# Recognition of a β-sheet surface on Yaf9 by an antibody Fv

An exposed tyrosine, offering both an aromatic ring and a hydroxyl, marked a largely β-stranded site on Yaf9, the AF-9 homolog of Schizosaccharomyces pombe. Every structure and outcome here came from computational models of the complex, not from measurement.

Target: MAPNTRVSKCQISRPILVGNDAKPLTKEEKEKAPTDHTHTWRIFVEGVDGEDISKWVRKVVFKLHDTYNNPTRTIESPPFEVIETGWGEFDIMVRIFFAPEAHEKALTFYHHLKLHPYGPRMEEMKASGGLVESVQYEEIVFNEPFEYTYKLLSQNPIGDGHGLAVESEPDHPFSQQLEQDEADKLDFAIQEVKKTIEMYKQQVQSLQGQKSSTPVE

Starting Fv: VH: QVQLVQSGAEVKKPGASVKVSCKASGYTFTSYYMNWVRQAPGQGLEWIGVINPSGGSTWLDQKFKDRVTITVDKSTSTAYMELSSLRSEDTAVYYCARSGYTIRVGSGDYFDYWGQGTLVTVSS VL: EIVLTQSPATLSLSPGERATLSCRASQSVDYSGYSYMNWFQQKPGQPPKLLIHDASNRATGVPSRFSGSGSGTDFTLTISSLEPEDFAVYFCQQYSNWPYTFGGGTKVEIK

The predicted pose of the binder on its target:
């Protein structure tokens, strides 16, 4: 019933986190796990500062190492995560599917699962009892979204003052300057979204004045 | 204009390694996934793996069982694929291929630009 | 992994004839109204060239005589009237699930 119309010359962005955490199994947990497993780990996709991404994310598919039973894991509701045990580090495909009303194809990320302390923060991780985090900040861009998606995302702008929890892999050392650079990128993205929304508003006003189009406002 | 230029043909003995390069130009290298695909003579295409050049994250087809390494050098906009412990059945043309815009919704993982291919011949 | 079976293996036709190429997936490649199936053309000594993405969308610069159709497990590439440059090998390729896989190809050759 709704018109199938994209908003031309419009870009809206949203930050997400893609990553894993891990820790060694406790003695009690190891008794319940397969004999050769050493760690529990969690792969996830989540919003920044607790933002609920399920408003526009329908499901997430995680493709695990072939040694896991049913290695293609489909998560259709939040939290978008898989919790497992294991012993090895491997690459995970992460594919994000959007709400049907978005009429968008899936978006794919790849993540190297980290179980062991690494990088510049290795000693901190060891001191925490081997708690490991490897998290990537990603800026997702909806290019010329359908009107439904445009309205949904425009009504839920990126929150002000939120912190970013970002941890790179060992070959991408992370610093306070890098954290500031990521925050600056987010601020820039917010301003670009605002400019895009204003452009769309002007286009809609022009079309309404002409009454030559039937797109829903 | 998008261009992917690969290194020249290689002849190797069984057990050796080969490293094929793919230099990208005409687009933002870190914004698109880079894939490797091979084709044995007279055969179909086989996907090897993919890298996100921004963070270096990879996924490799398990058929290659730790024999393959995919890397990038962001400063030269160049992707690399190294295949070790070569066997005669690894004789193939190896292609790099760009796919999905990593941060763009709806980009899809279809291969829109390909390198010219690099023939790797493994023979004694 | 998803196996793609193309038929026929060889299609011998004359210029001006209609070519119909089939690709069957071992399981559905559809999600949420999209079919994650592509078609490529390959001529000798050249890399593959994207023709059709997502079952039915022509890539930039691809002539309108090429069309794709199908959903689920059954897909078709149609060349409405063969031109001399269309005699080549055609591959289907799925990206619905890992690993990405290609069909064995259909060779379209001059009769």
């Amino acid at each position: 019933m709704a018109p199938n119309t994209r908003v031309s010359k419009c870009q809206i962005s949203r930050p997400i986190l893609v990553g894993n955490d891990a820790k060694p199994l406790t003695k009690e947990e190891k008794e319940k796990a397969p004999t050769d497993h050493t760690h529990t780990w969690r792969i996830f996709v989540e919003g920044v500062d607790g933002e609920d991404i399920s408003k526009w994310v329908r499901k997430v598919v995680f493709k695990l190492h072939d040694t896991y039973n049913n290695p293609t894991r489909t998560i259709e509701s939040p939290p978008f995560e898989v919790i497992e045990t294991g012993w090895g580090e491997f690459d995970i495909m992460v594919r994000i599917f959007f709400a049907p009303e978005a009429h968008e194809k899936a978006l794919t990320f790849y993540h190297h699962l980290k179980l062991h302390p690494y990088g510049p923060r290795m000693e901190e991780m060891k001191a925490s009892g081997g708690l490991v985090e490897s998290v990537q900040y990603e800026e997702i861009v909806f290019n010329e979204p359908f009107e439904y998606t445009y309205k949904l995302l425009s009504q839920n702008p990126i929150g002000d003052g939120h912190g970013l929890a970002v941890e790179s892999e060992p070959d991408h050392p992370f610093s306070q300057q890098l954290e500031q650079d990521e925050a600056d990128k987010l601020d820039f993205a917010i301003q670009e979204v605002k400019k895009t929304i204003e452009m769309y508003k002007q286009q809609v006003q022009s079309l309404q004045g002409q009454k030559s189009s039937t797109p829903v406002e | 204009q998008v261009q992917l230029v690969q290194s020249g043909a290689e002849v190797k003995k069984p057990g050796a390694s080969v490293k094929v390069s793919c230099k990208a130009s005409g687009y933002t290298f870190t914004s698109y996934y880079m894939n490797w695909v091979r084709q044995a003579p007279g055969q179909g295409l086989e996907w090897i793996g993919v890298i996100n050049p921004s963070g270096g994250s990879t996924w490799l087809d398990q058929k290659f069982k730790d024999r393959v390494t995919i890397t990038v050098d962001k400063s030269t906009s160049t992707a690399y694929m190294e295949l070790s412990s070569l066997r005669s059945e690894d004789t193939a043309v190896y292609y790099c291929a760009r796919s999905g815009y990593t941060i763009r919704v709806g980009s899809g993982d279809y291969f829109d630009y390909w390198g010219q291919g690099t023939l790797v011949t493994v023979s004694s | 992994e998803i196996v793609l079976t193309q038929s026929p293996a060889t299609l011998s036709l004359s210029p001006g004839e209609r070519a119909t190429l089939s690709c069957r997936a071992s399981q559905s490649v559809d999600y949420s109204g999209y079919s994650y199936m592509n078609w490529f053309q390959q001529k000798p000594g050249q890399p593959p060239k994207l023709l059709i993405h997502d079952a039915s969308n022509r890539a930039t610069g691809v002539p309108s005589r090429f069309s794709g159709s199908g959903s689920g497990t059954d897909f078709t590439l149609t060349i409405s009237s063969l031109e001399p440059e269309d005699f080549a090998v055609y591959f289907c390729q799925q990206y619905s699930n890992w690993p990405y896989t290609f069909g064995g190809g259909t060779k379209v050759e001059i009769k």

Antibody residues are labelled HC (heavy chain) or LC (light chain) and numbered sequentially along each chain; unlabelled residues belong to the target.

Initially, HC Y33, V50, S57 and W59 surrounded that tyrosine, target Y110. HC I103 and V105 paired backbones with target V141, while the light chain engaged target R95, F97 and K105. Each variant was built on the baseline, the best design so far, and only improvements were carried forward.

## 1. HC G108M and LC W98Y

Predicted binding with HC G108M and LC W98Y held, and the baseline stayed. The methionine found no stable partner. The tyrosine only grazed M93, where tryptophan had rested against K63 and M93. The pose shifted, bringing HC T28 to target E179, perhaps in compensation.

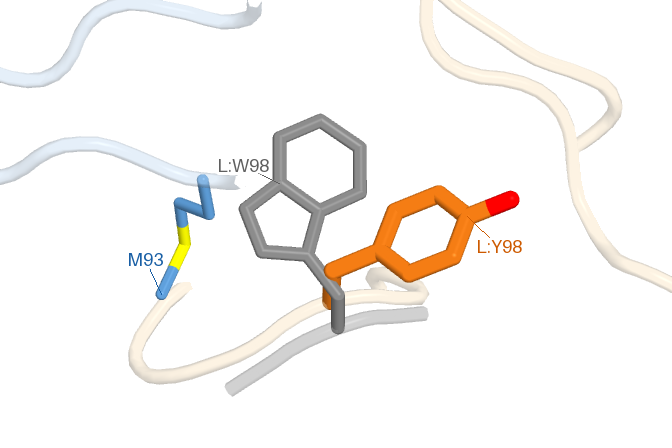
LC W98Y near target M93, with the old binder overlaid on the new pose (old side chain gray, new orange, target blue). Dashes in these pictures mark polar contacts in a single prediction; the text follows the consensus of the predictions, so the two can differ.

## 2. LC S32Q

Variant LC S32Q was predicted to lower affinity. This CDR-L1 serine had no lasting contact, and the variant could not be placed reliably, leaving the loss unexplained.

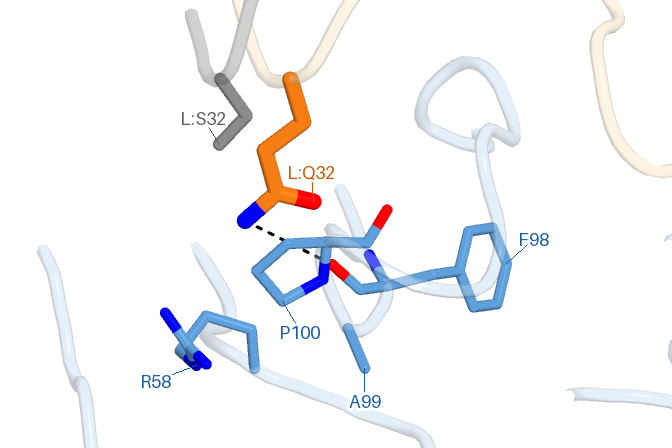
LC S32Q with target R58, F98, A99 and P100.

## 3. HC G55R and LC N97D

Applied to the baseline, HC G55R and LC N97D strongly favored modelled binding, and both were kept. Where the CDR-H2 glycine had made no stable contact, arginine formed a salt bridge with E138, hydrogen-bonded to the Y137 backbone and lay against Q136 and I190. In CDR-L3, a glancing contact with R95 gave way to a salt bridge with K63.

The pose shifted, and LC W98 gained contacts with target T108 and Y110. Charge complementarity probably helped, though neither substitution was tested alone.

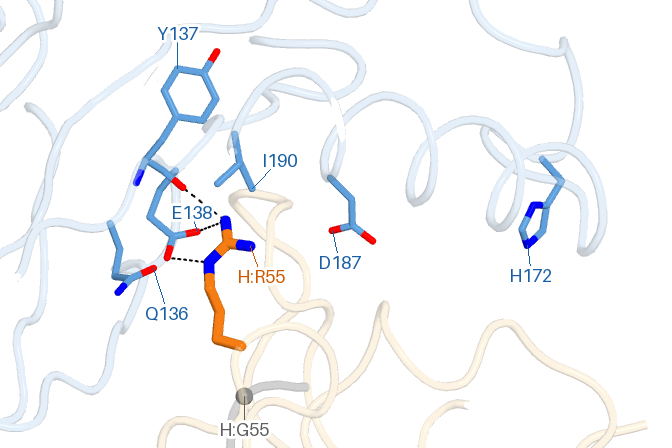
HC G55R with target Q136, Y137, E138 and I190.

## 4. HC Q62R, HC G100E and LC S32N

The variant carrying HC Q62R, HC G100E and LC S32N looked like a worse binder in the model. The framework arginine turned faint contacts into bonds with H65 and D66, and the asparagine bonded to the F98 and A99 backbones. The glutamate, like the glycine, found no partner. CDR-H3 packing rearranged around V141 and N143, possibly outweighing the gains.

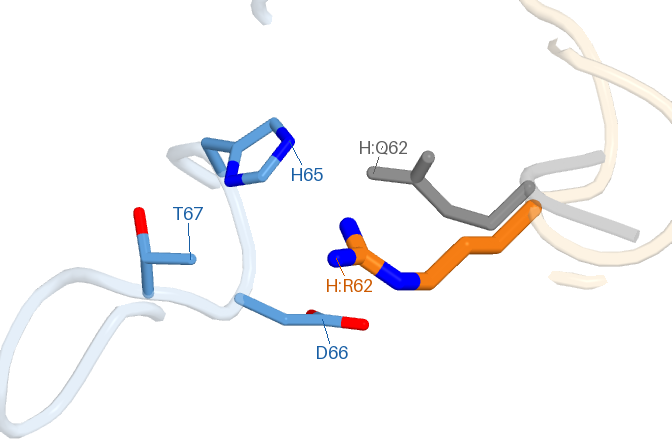
HC Q62R with target H65, D66 and T67.

## 5. HC V105I

The HC V105I substitution compromised predicted affinity. Isoleucine kept valine's backbone bond but leaned on I140 instead of V141, while HC I103 lost both its packing and its backbone bond with target V141. An extra methylene apparently sufficed to disturb the strand pairing.

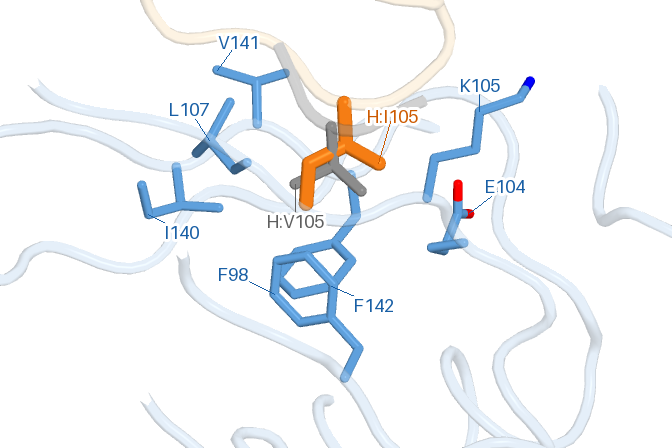
HC V105I with target F98, E104, I140, V141 and F142.

## 6. LC D30E

Against the baseline, LC D30E was computed to be equivalent and was not kept. Neither acid held a target contact, so the added length probably mattered little.

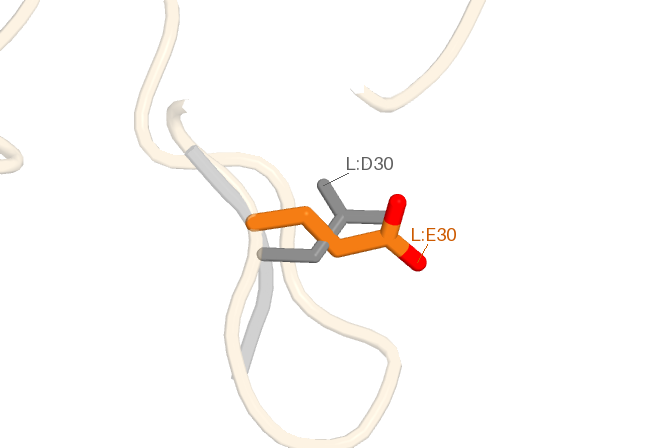
LC D30E, with no target residue near enough to draw.

## 7. HC R104T and LC G33D

Predicted binding with HC R104T and LC G33D improved, giving a new baseline. Threonine exchanged arginine's packing against N143 for light touches on L107, V141 and N143. Aspartate added a hydrogen bond to H103 from a previously unengaged CDR-L1 position. Either that bond or the removal of a bulky cation could have contributed.

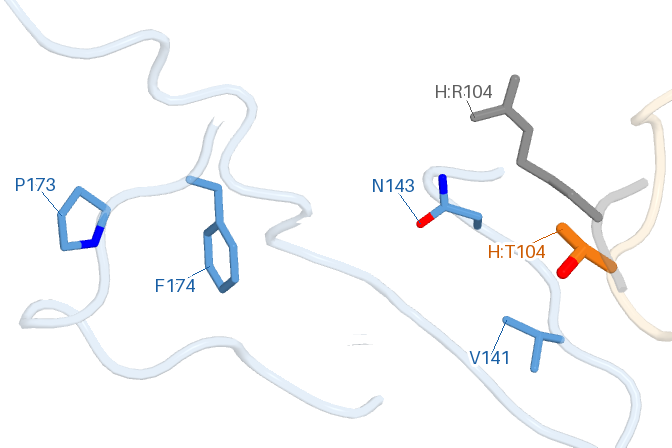
HC R104T with target V141, N143, P173 and F174.

## 8. HC G100E and LC S32N

The variant with HC G100E and LC S32N was predicted to lower affinity sharply. Asparagine kept serine's contact with P100 and added bonds to the F98, A99 and E104 backbones, but LC Y100 lost its bond to target R95. The glutamate again had no target partner, and its charge or bulk may have been costly in this version of CDR-H3.

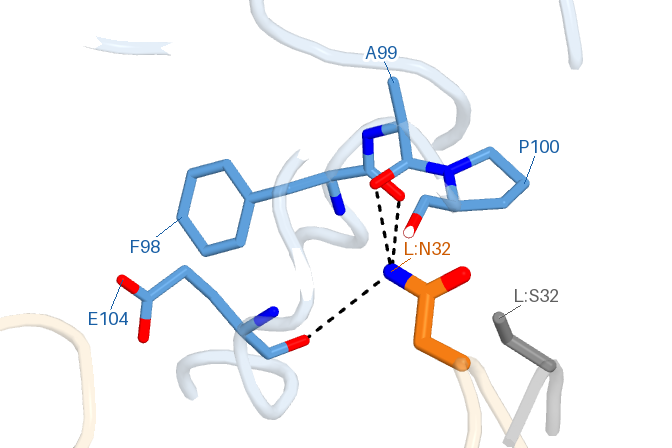
LC S32N with target F98, A99, P100 and E104.

## 9. HC Q62R and LC S32N

Applied to the baseline, HC Q62R and LC S32N were neutral for modelled binding and were set aside. Arginine converted packing against D66 into a salt bridge, while asparagine simply preserved the P100 contact. Losses elsewhere, including the bond from LC Y31 to target F98, may have cancelled any gain.

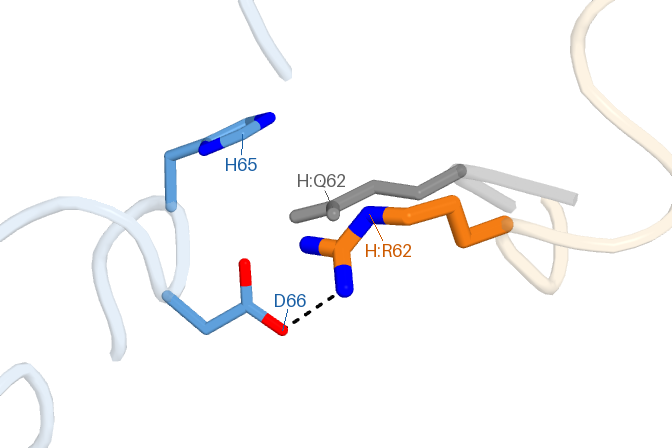
HC Q62R with target H65 and D66.

## 10. HC Q62R, G108D and D109Y with LC S32Q

Combining HC Q62R, G108D and D109Y with LC S32Q gave what looked like a far worse binder in the model. HC residue 62 moved from target D66 to the D91 backbone, both CDR-H3 positions lost their faint contacts, and glutamine only brushed P100. In the shifted pose, HC Y33 and V50 let go of target Y110, a plausible source of the damage.

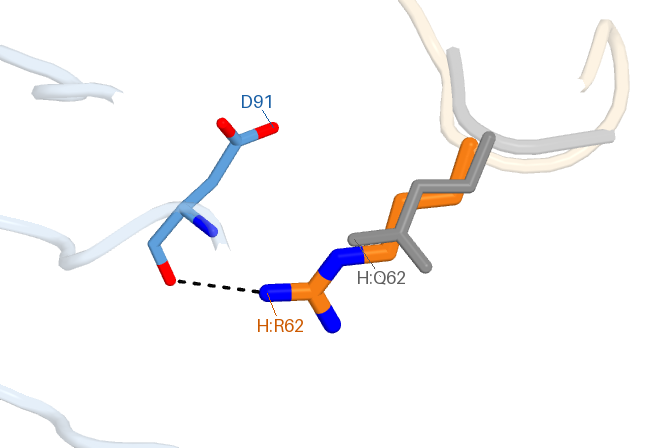
HC Q62R near target D91, with the old binder overlaid on the new pose.

## 11. HC T104R with LC D30E and S32N

The substitutions HC T104R, LC D30E and LC S32N compromised predicted affinity. Arginine regained N143, asparagine bonded to the F98 backbone, and glutamate remained unengaged, so the contacts did not explain the decline. Because both light-chain changes had appeared in neutral variants, the restored arginine was the likeliest cause.

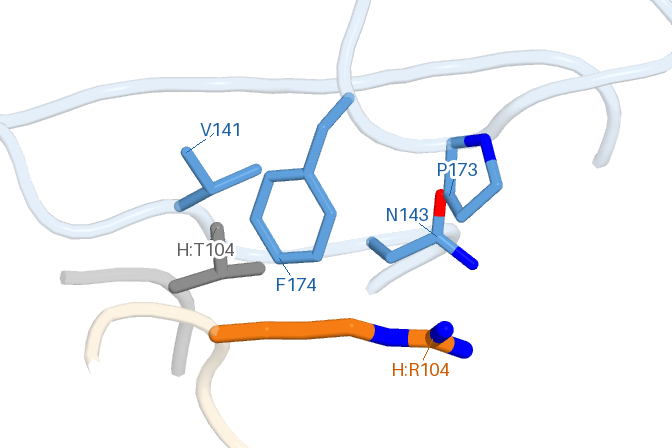
HC T104R with target V141, N143, P173 and F174.

## 12. HC G108D, D109Y and Y110G with LC Y31F and S32N

Against the baseline, HC G108D, D109Y and Y110G with LC Y31F and S32N were computed to bind far more weakly. The aspartate gained a salt bridge to K105, which the next two residues only skimmed. Phenylalanine kept tyrosine's packing against K59 and F97 but, lacking the hydroxyl, lost the F98 backbone bond, although the asparagine made one.

HC R55, S57 and W59 also lost contacts, suggesting a disturbance that spread into CDR-H2.

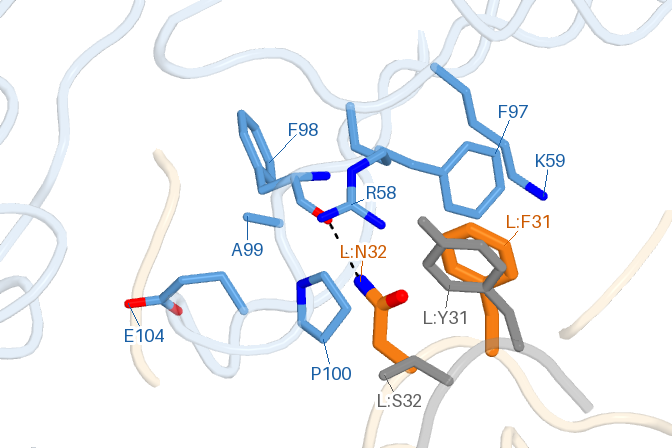
LC Y31F and S32N with target K59, F97, F98 and P100.

## 13. HC G100E, D109Y, Y110A and Y113I

Predicted binding with HC G100E, D109Y, Y110A and Y113I improved, and all four were kept. Their own contacts were slight. Glutamate grazed R95, the new tyrosine brushed K105 instead of target Y110, alanine gave up a faint K105 contact, and HC position 113 stayed unengaged.

Elsewhere, HC V105 gained packing against target L107 and a backbone bond with N143, and LC Y95 bonded to target K105. The benefit was probably indirect, through a reshaped CDR-H3, which might also have accommodated the glutamate present in two earlier losses.

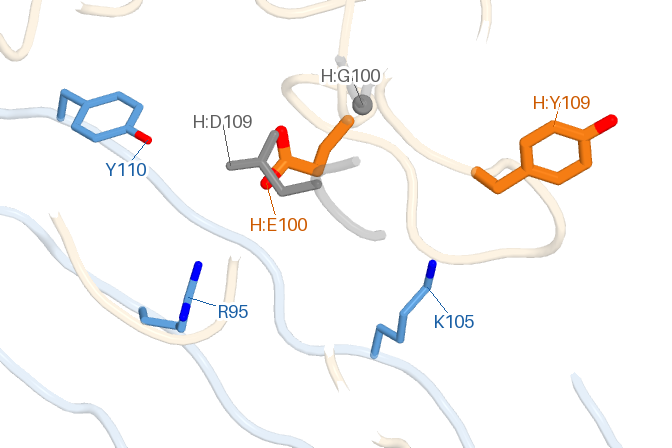
HC G100E and D109Y with target R95, K105 and Y110.

## 14. HC T58Y

Variant HC T58Y was predicted to lower affinity. Threonine had lightly touched target D91 and Y110, whereas tyrosine's backbone bonded to H112 in a shifted pose. HC S57 lost target Y110 and HC W59 lost target M93, suggesting that the larger ring displaced its neighbors.

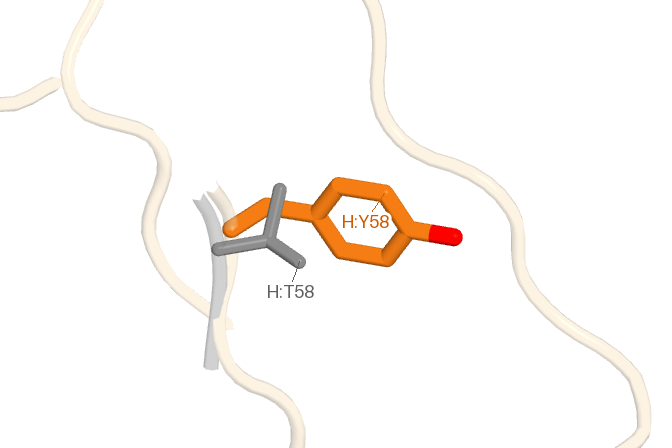
HC T58Y, with the old binder overlaid on the new pose and no target residue near enough to draw.

## What the target wanted

Variant 13 was the best overall, with predicted binding far better than at the start. It carried HC G55R, G100E, R104T, D109Y, Y110A and Y113I, plus LC G33D and N97D.

Final Fv: VH: QVQLVQSGAEVKKPGASVKVSCKASGYTFTSYYMNWVRQAPGQGLEWIGVINPSRGSTWLDQKFKDRVTITVDKSTSTAYMELSSLRSEDTAVYYCARSEYTITVGSGYAFDIWGQGTLVTVSS VL: EIVLTQSPATLSLSPGERATLSCRASQSVDYSDYSYMNWFQQKPGQPPKLLIHDASNRATGVPSRFSGSGSGTDFTLTISSLEPEDFAVYFCQQYSDWPYTFGGGTKVEIK

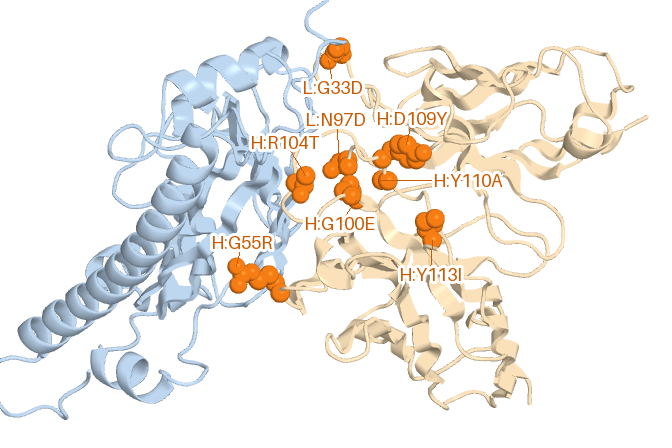
The final complex, with the target pale blue, the binder pale orange and side chains changed from the start as orange spheres.

The predictions favored an aromatic enclosure for target Y110, built from HC Y33, HC W59 and LC W98, and backbone pairing of CDR-H3 with target V141 and N143, with valine preferred to isoleucine at HC 105. Around these anchors they favored complementary polar groups: HC R55 for target E138, LC D97 for target K63, LC D54 for target K105 and LC D33 for target H103. Every improvement came from grouped substitutions, so individual contributions remained uncertain.

The models disfavored tyrosine at HC 58, glutamine at LC 32 and probably arginine at HC 104. New bonds from HC 62 or LC 32 never accompanied a predicted gain, and variants that substantially loosened the heavy chain's hold on target Y110 fared worse.